The target is the bacterial acyl-CoA thioester hydrolase YbgC.

Target sequence: MKVEPAEQSESIRPFSIRVRVYYEDTDAAGVVYYANYLKFMERARTDHLRSMGIHHGDQKSGENLAFVVVNADISYHKPARLDDELWVSSALPELGRSALVFEQQVRRDGAEGELLCSGRIRAACVYADSLKPRSLPAIMRVSKESN

Starting binder sequence: MKITIKVKIKYNGKEYPGSKTFDKDEEITLSASLSPYIDEDGKIKYSFELRFDDDEAIKIAIDTNGKPLNLSEYTKLLIEILESLTIEVEEVEE

This is the structural model for those sequences.
Amino acid sequence: MKVEPAEQSESIRPFSIRVRVYYEDTDAAGVVYYANYLKFMERARTDHLRSMGIHHGDQKSGENLAFVVVNADISYHKPARLDDELWVSSALPELGRSALVFEQQVRRDGAEGELLCSGRIRAACVYADSLKPRSLPAIMRVSKESN
Amino acid sequence: MKITIKVKIKYNGKEYPGSKTFDKDEEITLSASLSPYIDEDGKIKYSFELRFDDDEAIKIAIDTNGKPLNLSEYTKLLIEILESLTIEVEEVEE
Repeated sequence: MKVEPAEQSESIRPFSIRVRVYYEDTDAAGVVYYANYLKFMERARTDHLRSMGIHHGDQKSGENLAFVVVNADISYHKPARLDDELWVSSALPELGRSALVFEQQVRRDGAEGELLCSGRIRAACVYADSLKPRSLPAIMRVSKESN
Repeated sequence: MKITIKVKIKYNGKEYPGSKTFDKDEEITLSASLSPYIDEDGKIKYSFELRFDDDEAIKIAIDTNGKPLNLSEYTKLLIEILESLTIEVEEVEE
């Protein structure tokens, strides 16, 4: 399905990916290891940035850019189990000049499903070699400046 | 009836246990955070914390040799710590 462009003030569906829980994700009781939620969330963040034109491999040679984590909090509400289909969201509610915040949810079966895990990560954009603050990549800043 | 939830993390060859006793029907949220701080020598370090709701269960001070972690390194560190997490639930005799 093609997503229609929308005005900045209209609702924008959060970026998401779907993840099926396999045996390798779970302990002997069929419950997802807590560390694996972080892996699912990281995939969602990576794909989210890719959808904005930001690729890890494309940034390594010319950008001198890194994101330093200022804070991360993860909360585990209810277990995901073998064979669950997970909706893993990634939203960027805060995009500053040099910093961003990811907010992420893991839900069973879809965006309206049971909340299993939630996370919030605040990161600062820095020059990779000096760790001094720098502006976010231009493609991320364009949407912010136009409003 | 009460239950005791015991958690354990193994990190850098050390074991970090934690536990708390709850009423059987209590809903408990397990939360993890990893946050930088500046130590007494002015070097950046990280504090990992695992909590039952707002109560600390495990706290680990992590030395990154004075270097802040980027987003990828932060994620890998959290995964490394949490991959060892074990949880046991025991009934408490009255």

All structures and binding outcomes described here were computed rather than measured.

## Variant 1: Leu30Tyr, Leu78Ile and Glu83Asn

Together, Leu30Tyr, Leu78Ile and Glu83Asn came out far behind in the prediction. In the parent sequence, Leu30 lay against target Tyr34 and made a backbone hydrogen bond to Tyr76, while the binder's helix placed Leu78 on target Leu38 and Glu83 by Ala35 and Lys39. The variant could not be placed reliably, and no single mutation could be blamed.

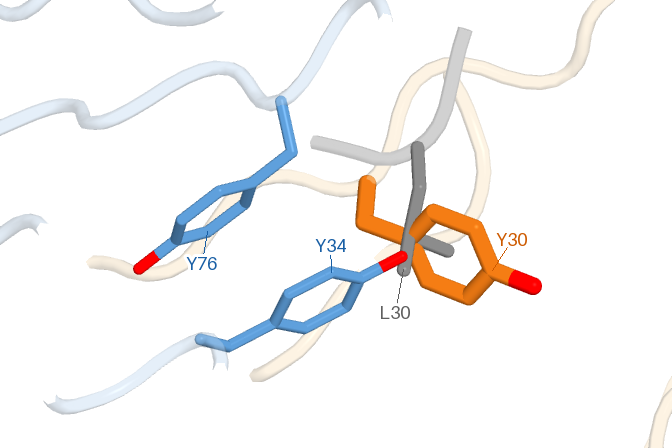
Leu30Tyr beside target Tyr34 and Tyr76, with the old side chain gray, the new one orange and target residues blue. The close-ups each come from a single predicted structure, whose polar contacts are dashed; the discussion ignores those that don't recur across predictions.

## Variant 2: Pro68Tyr

Pro68Tyr was about level with the parent sequence by the score. The proline, in a binder loop, touched target Val68 and Leu131, whereas tyrosine kept only Val68. The Leu131 contact seemed dispensable here, and proline stayed.

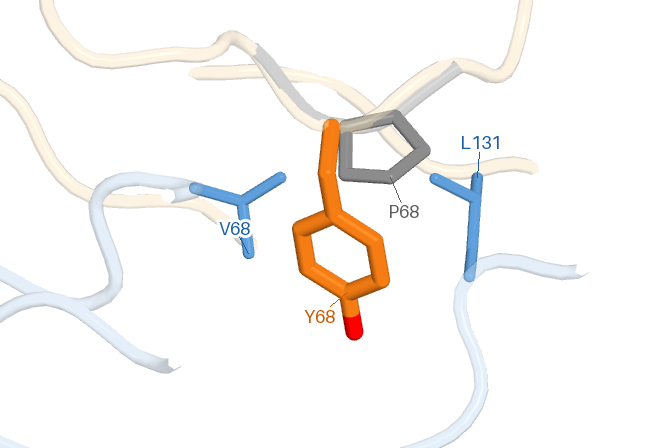
Pro68Tyr with target Val68 and Leu131.

## Variant 3: Leu71Ile

Leu71Ile left the modelled interaction essentially unchanged. Both isomers, in the binder's helix, rested on target Phe67 and Val69. Isoleucine also reached Ala123 but lost the backbone hydrogen bond to Phe67, so gain and loss may have cancelled. Leucine was retained.

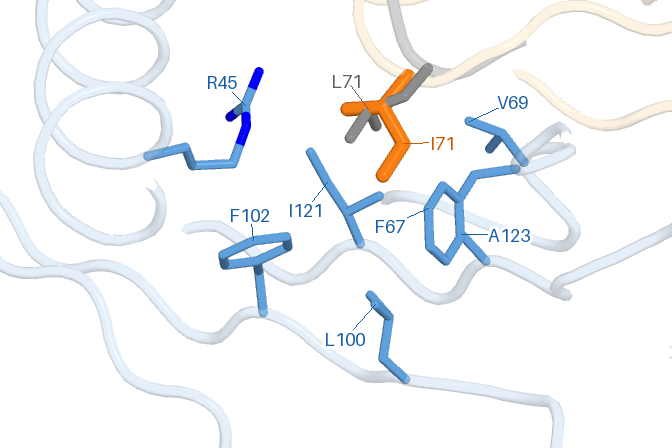
Leu71Ile among target residues including Phe67, Val69 and Ala123.

## Variant 4: Ser31Trp

The predicted effect of Ser31Trp was strongly negative. Serine, on the binder strand that paired with the target, had hydrogen-bonded to target Ser75; tryptophan merely leaned against it. A large ring was probably hard to accommodate beside the paired strands.

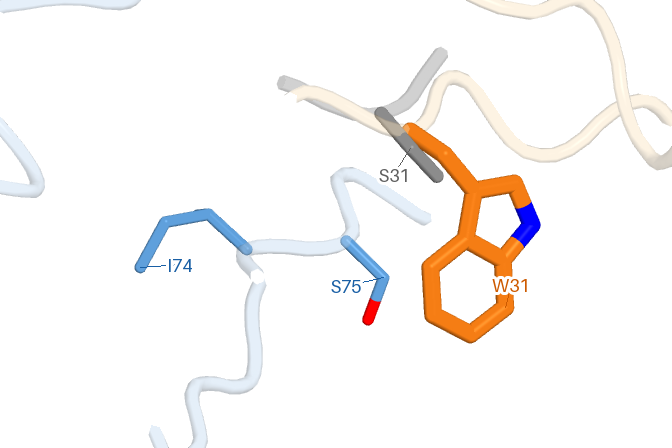
Ser31Trp next to target Ile74 and Ser75.

## Variant 5: Ala32Lys

With Ala32Lys, the modelled interaction became much weaker. Alanine had joined the strand pairing through a backbone hydrogen bond to target Ile74, and the variant had no dependable binding mode. Lysine has the same backbone groups, so its long, charged side chain was the likely difficulty.

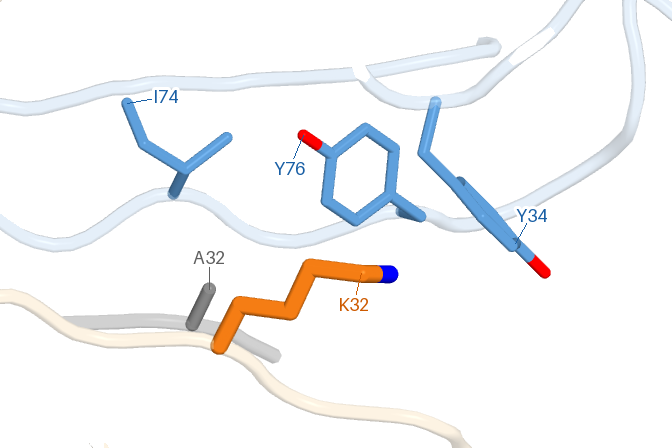
Ala32Lys with target Tyr34, Ile74 and Tyr76.

## Variant 6: Leu69Arg, Ile79Leu and Leu82Arg

The combination of Leu69Arg, Ile79Leu and Leu82Arg was far inferior by the score. Binder Leu69 had made a backbone hydrogen bond to target Val69, Ile79 had covered target Leu38 and Lys39, and Leu82 had met target Ala35. No trustworthy complex emerged, and this variant alone could not separate the three effects.

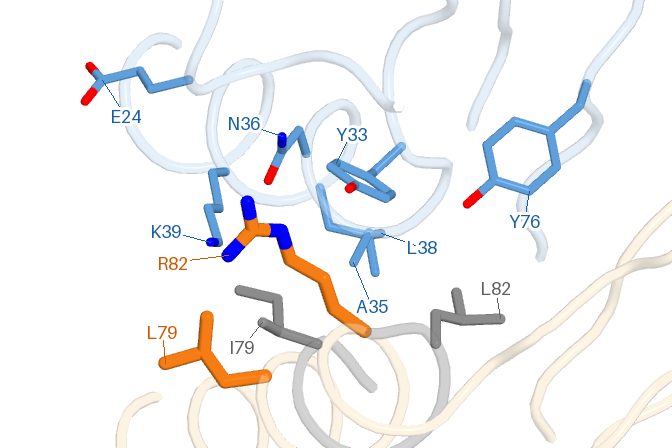
Leu82Arg and Ile79Leu laid onto the parent's pose, near target residues including Ala35, Leu38 and Lys39.

## Variant 7: Ile87Leu

Ile87Leu had a roughly neutral predicted effect and was not adopted. Isoleucine, on a later binder strand, sat against target Tyr34, which leucine only grazed. Close packing there apparently mattered little.

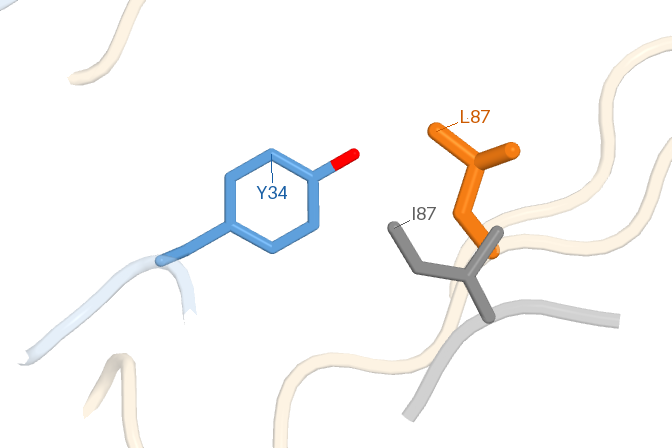
Ile87Leu beside target Tyr34.

## Variant 8: Leu69Arg

On its own, Leu69Arg came out behind in the prediction. The binder loop lost its backbone hydrogen bond to target Val69, and arginine only brushed Val68. Binder Pro68 also came off target Val68, and Glu83 off Ala35, suggesting that the arginine unsettled the loop and shifted the fit. It may have contributed to the larger drop in variant 6.

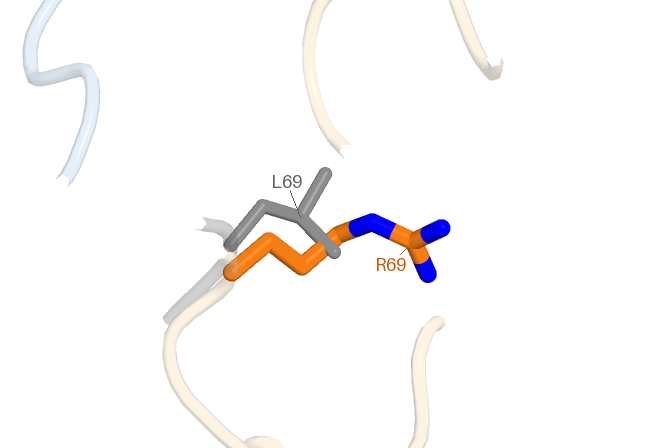
Leu69Arg, with no target residue close enough to be drawn.

## Variant 9: Leu30Phe

By the score, Leu30Phe was comparable to the parent sequence. Phenylalanine preserved leucine's contact with target Tyr34 and its backbone bond to Tyr76, and added packing against Tyr76. Either hydrophobic side chain seemed to suit this aromatic patch, and leucine remained.

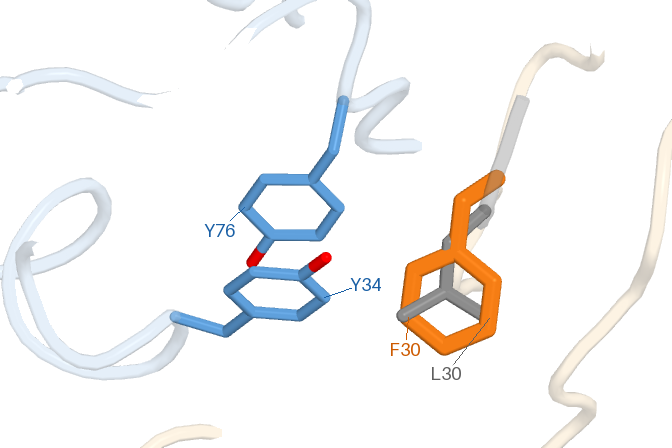
Leu30Phe with target Tyr34 and Tyr76.

## Variant 10: Glu83Gln

Glu83Gln made little difference to the prediction and was not kept. Glutamate had touched target Ala35 and formed a salt bridge with Lys39; neutral glutamine hardly reached either. The charge pair apparently contributed little, as is common where water competes for the charges.

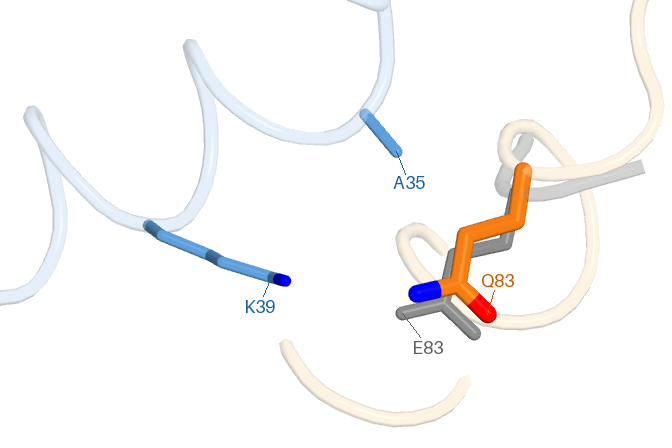
Glu83Gln near target Ala35 and Lys39.

## Variant 11: Ser31Tyr

Ser31Tyr made the modelled interaction far weaker. Like tryptophan, tyrosine replaced the hydrogen bond to target Ser75 with simple packing. Binder Leu82 gained contact with target Leu38, but binder Leu69 lost its backbone bond to target Val69, hinting that bulk at position 31 disturbed the wider interface.

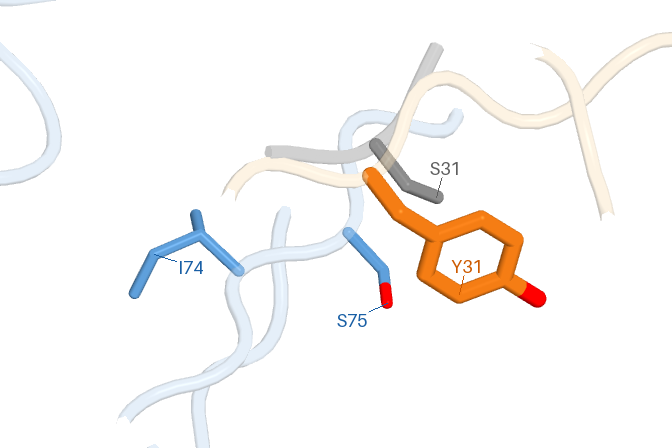
Ser31Tyr alongside target Ile74 and Ser75.

## Variant 12: Leu82Arg

Tested alone, Leu82Arg came out ahead in the prediction and became the parent sequence. Leucine had reached only target Ala35, while arginine extended from the binder's helix to Tyr34 and Tyr76 as well. Its long chain and flat, charged tip are well suited to aromatic rings, which plausibly outweighed the losses: binder Leu30 left target Tyr34, Ser33 left target Asp73, and Ser35 lost its hydrogen bond to target Asn71. Variant 6 had therefore included a mutation that was favorable by itself.

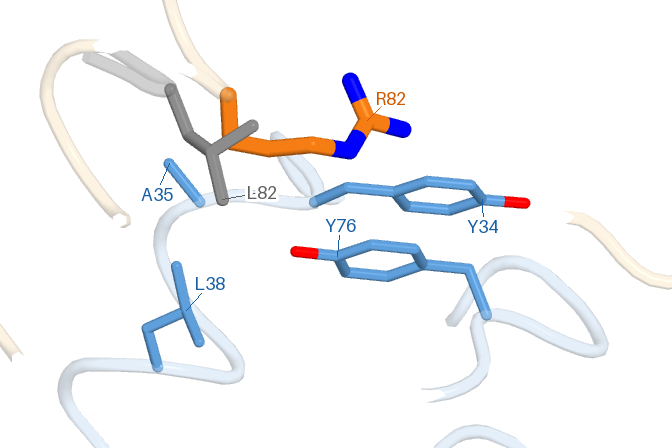
Leu82Arg with target Tyr34, Ala35, Leu38 and Tyr76.

## Variant 13: Ile79Val

The predicted effect of Ile79Val was positive, and it joined Arg82 in the parent sequence. Valine, one carbon smaller, still covered target Leu38 and Lys39. Binder Glu83 picked up its salt bridge with target Lys39, while binder Ser31 and Arg51 lost their polar links to target Ser75 and Asp73, respectively. The helix may have seated more comfortably, although the contacts did not clearly explain the gain.

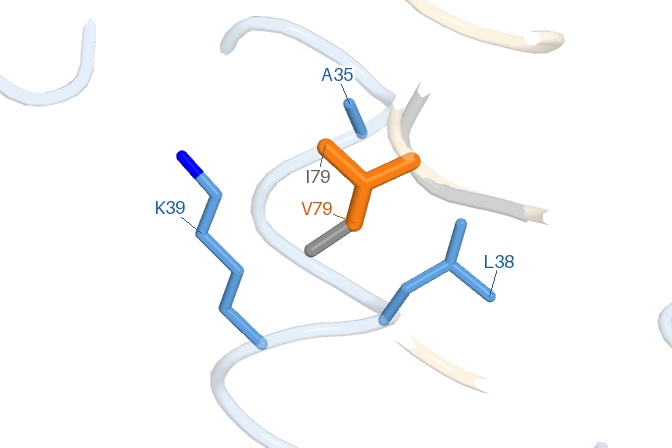
Ile79Val against target Ala35, Leu38 and Lys39.

## Variant 14: Thr29Asn, Ser31Tyr and Leu71Asn

Combining Thr29Asn, Ser31Tyr and Leu71Asn had a large negative predicted effect. Binder Thr29 had only skimmed target Ser75, Tyr76 and His77, Ser31 had rested on Ser75, and Leu71 had both packed against and backbone-bonded to target Phe67. The variant's placement was uncertain. Ser31Tyr had already been damaging alone, and a polar asparagine facing Phe67 could have added to the problem.

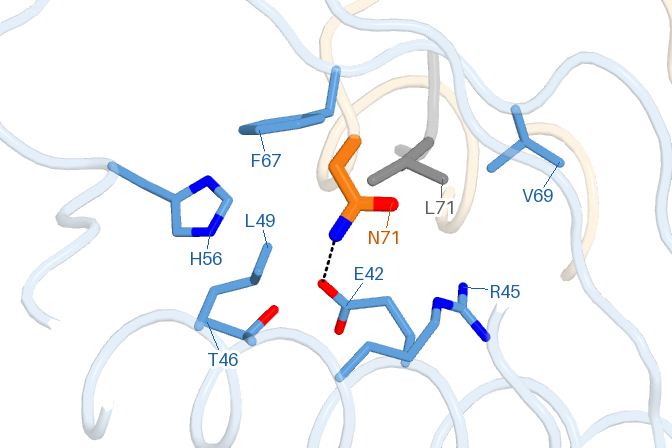
Leu71Asn among target residues including Arg45, Phe67 and Val69.

## Variant 15: Pro36Met, Asn70Phe and Tyr74Ala

The variant carrying Pro36Met, Asn70Phe and Tyr74Ala was superior by the score, and all three were carried forward. Methionine kept proline's contact with target Val70 and added a backbone hydrogen bond to it, possibly because it has the amide hydrogen that proline lacks. In the binder loop, Asn70 had made only glancing contacts, whereas phenylalanine settled on the hydrophobic patch of target Ala66, Val68 and Leu131. Alanine at 74 retained target Val69 but gave up tyrosine's contacts with Ala72 and Ile121.

Along the binder strand, Ser31 again hydrogen-bonded to target Ser75, Ser33 returned to Asp73, and the Leu34 backbone bonded to Asn71. The binder's helix lost the Leu78 contact with target Leu38 and the Glu83 salt bridge. Better strand pairing and hydrophobic burial were plausible causes of the gain, but no mutation was isolated.

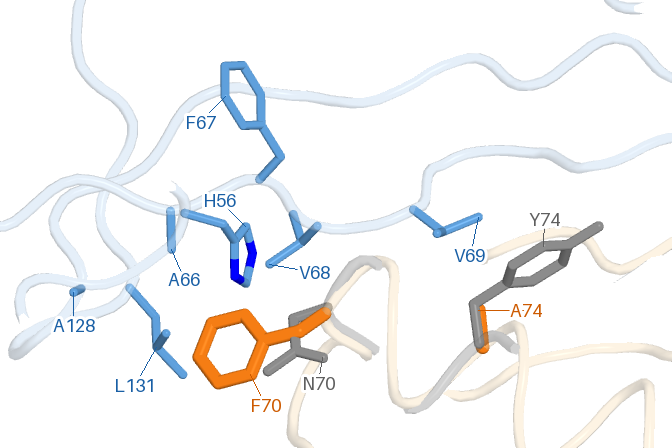
Asn70Phe and Tyr74Ala with target residues including Ala66, Val68, Val69 and Leu131.

## Variant 16: Asn12Lys

With Asn12Lys, the modelled interaction stayed about the same. Neither side chain in this binder loop made lasting contact with the target, so the added charge presumably had no partner there. Asparagine was kept.

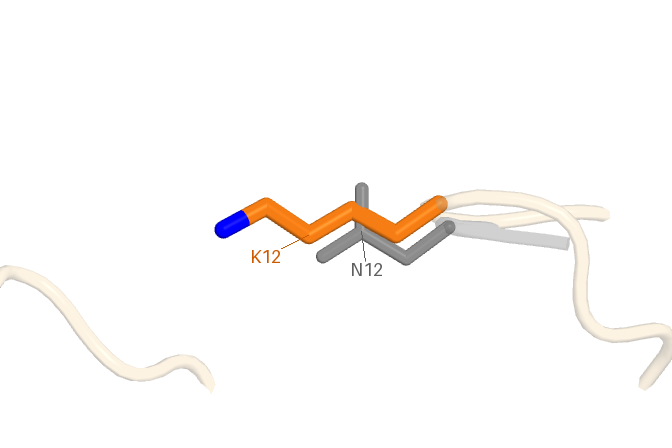
Asn12Lys, with no target residue near enough to be drawn.

## The design and its target

Variant 15 was the best overall, carrying Pro36Met, Asn70Phe, Tyr74Ala, Ile79Val and Leu82Arg. It came out far ahead of the starting binder in the prediction, with a confidently modelled interface.

Final binder sequence: MKITIKVKIKYNGKEYPGSKTFDKDEEITLSASLSMYIDEDGKIKYSFELRFDDDEAIKIAIDTNGKPLFLSEATKLLVEIRESLTIEVEEVEE

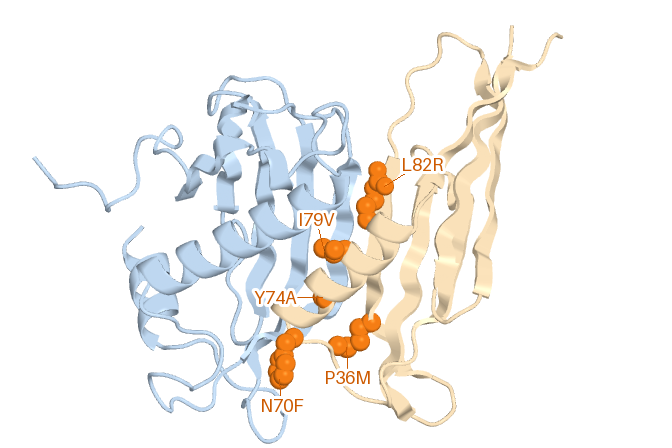
The final complex, with the target pale blue, the binder pale orange and side chains that differ from the start as orange spheres.

The predictions favored a binder that paired backbones with the target: binder residues 30, 32, 34 and 36 with target Tyr76, Ile74, Ala72 and Val70, and binder 69 and 71 with target Val69 and Phe67. Small side chains suited positions 31 and 32, while leucine or phenylalanine served at 30. The target's hydrophobic patch from Ala66 to Val69, with Leu131, accepted leucine or isoleucine at binder 71 and phenylalanine at 70, the latter tested only alongside Met36 and Ala74.

On the binder's helix, the predictions preferred valine at 79 against target Leu38 and Lys39, and arginine at 82 against target Tyr34 and Tyr76. Binder Thr75 hydrogen-bonded to target Arg45 but was never varied, and the salt bridge from Glu83 appeared optional. The clearest things to avoid were large aromatics at binder position 31, lysine at 32 and arginine at 69.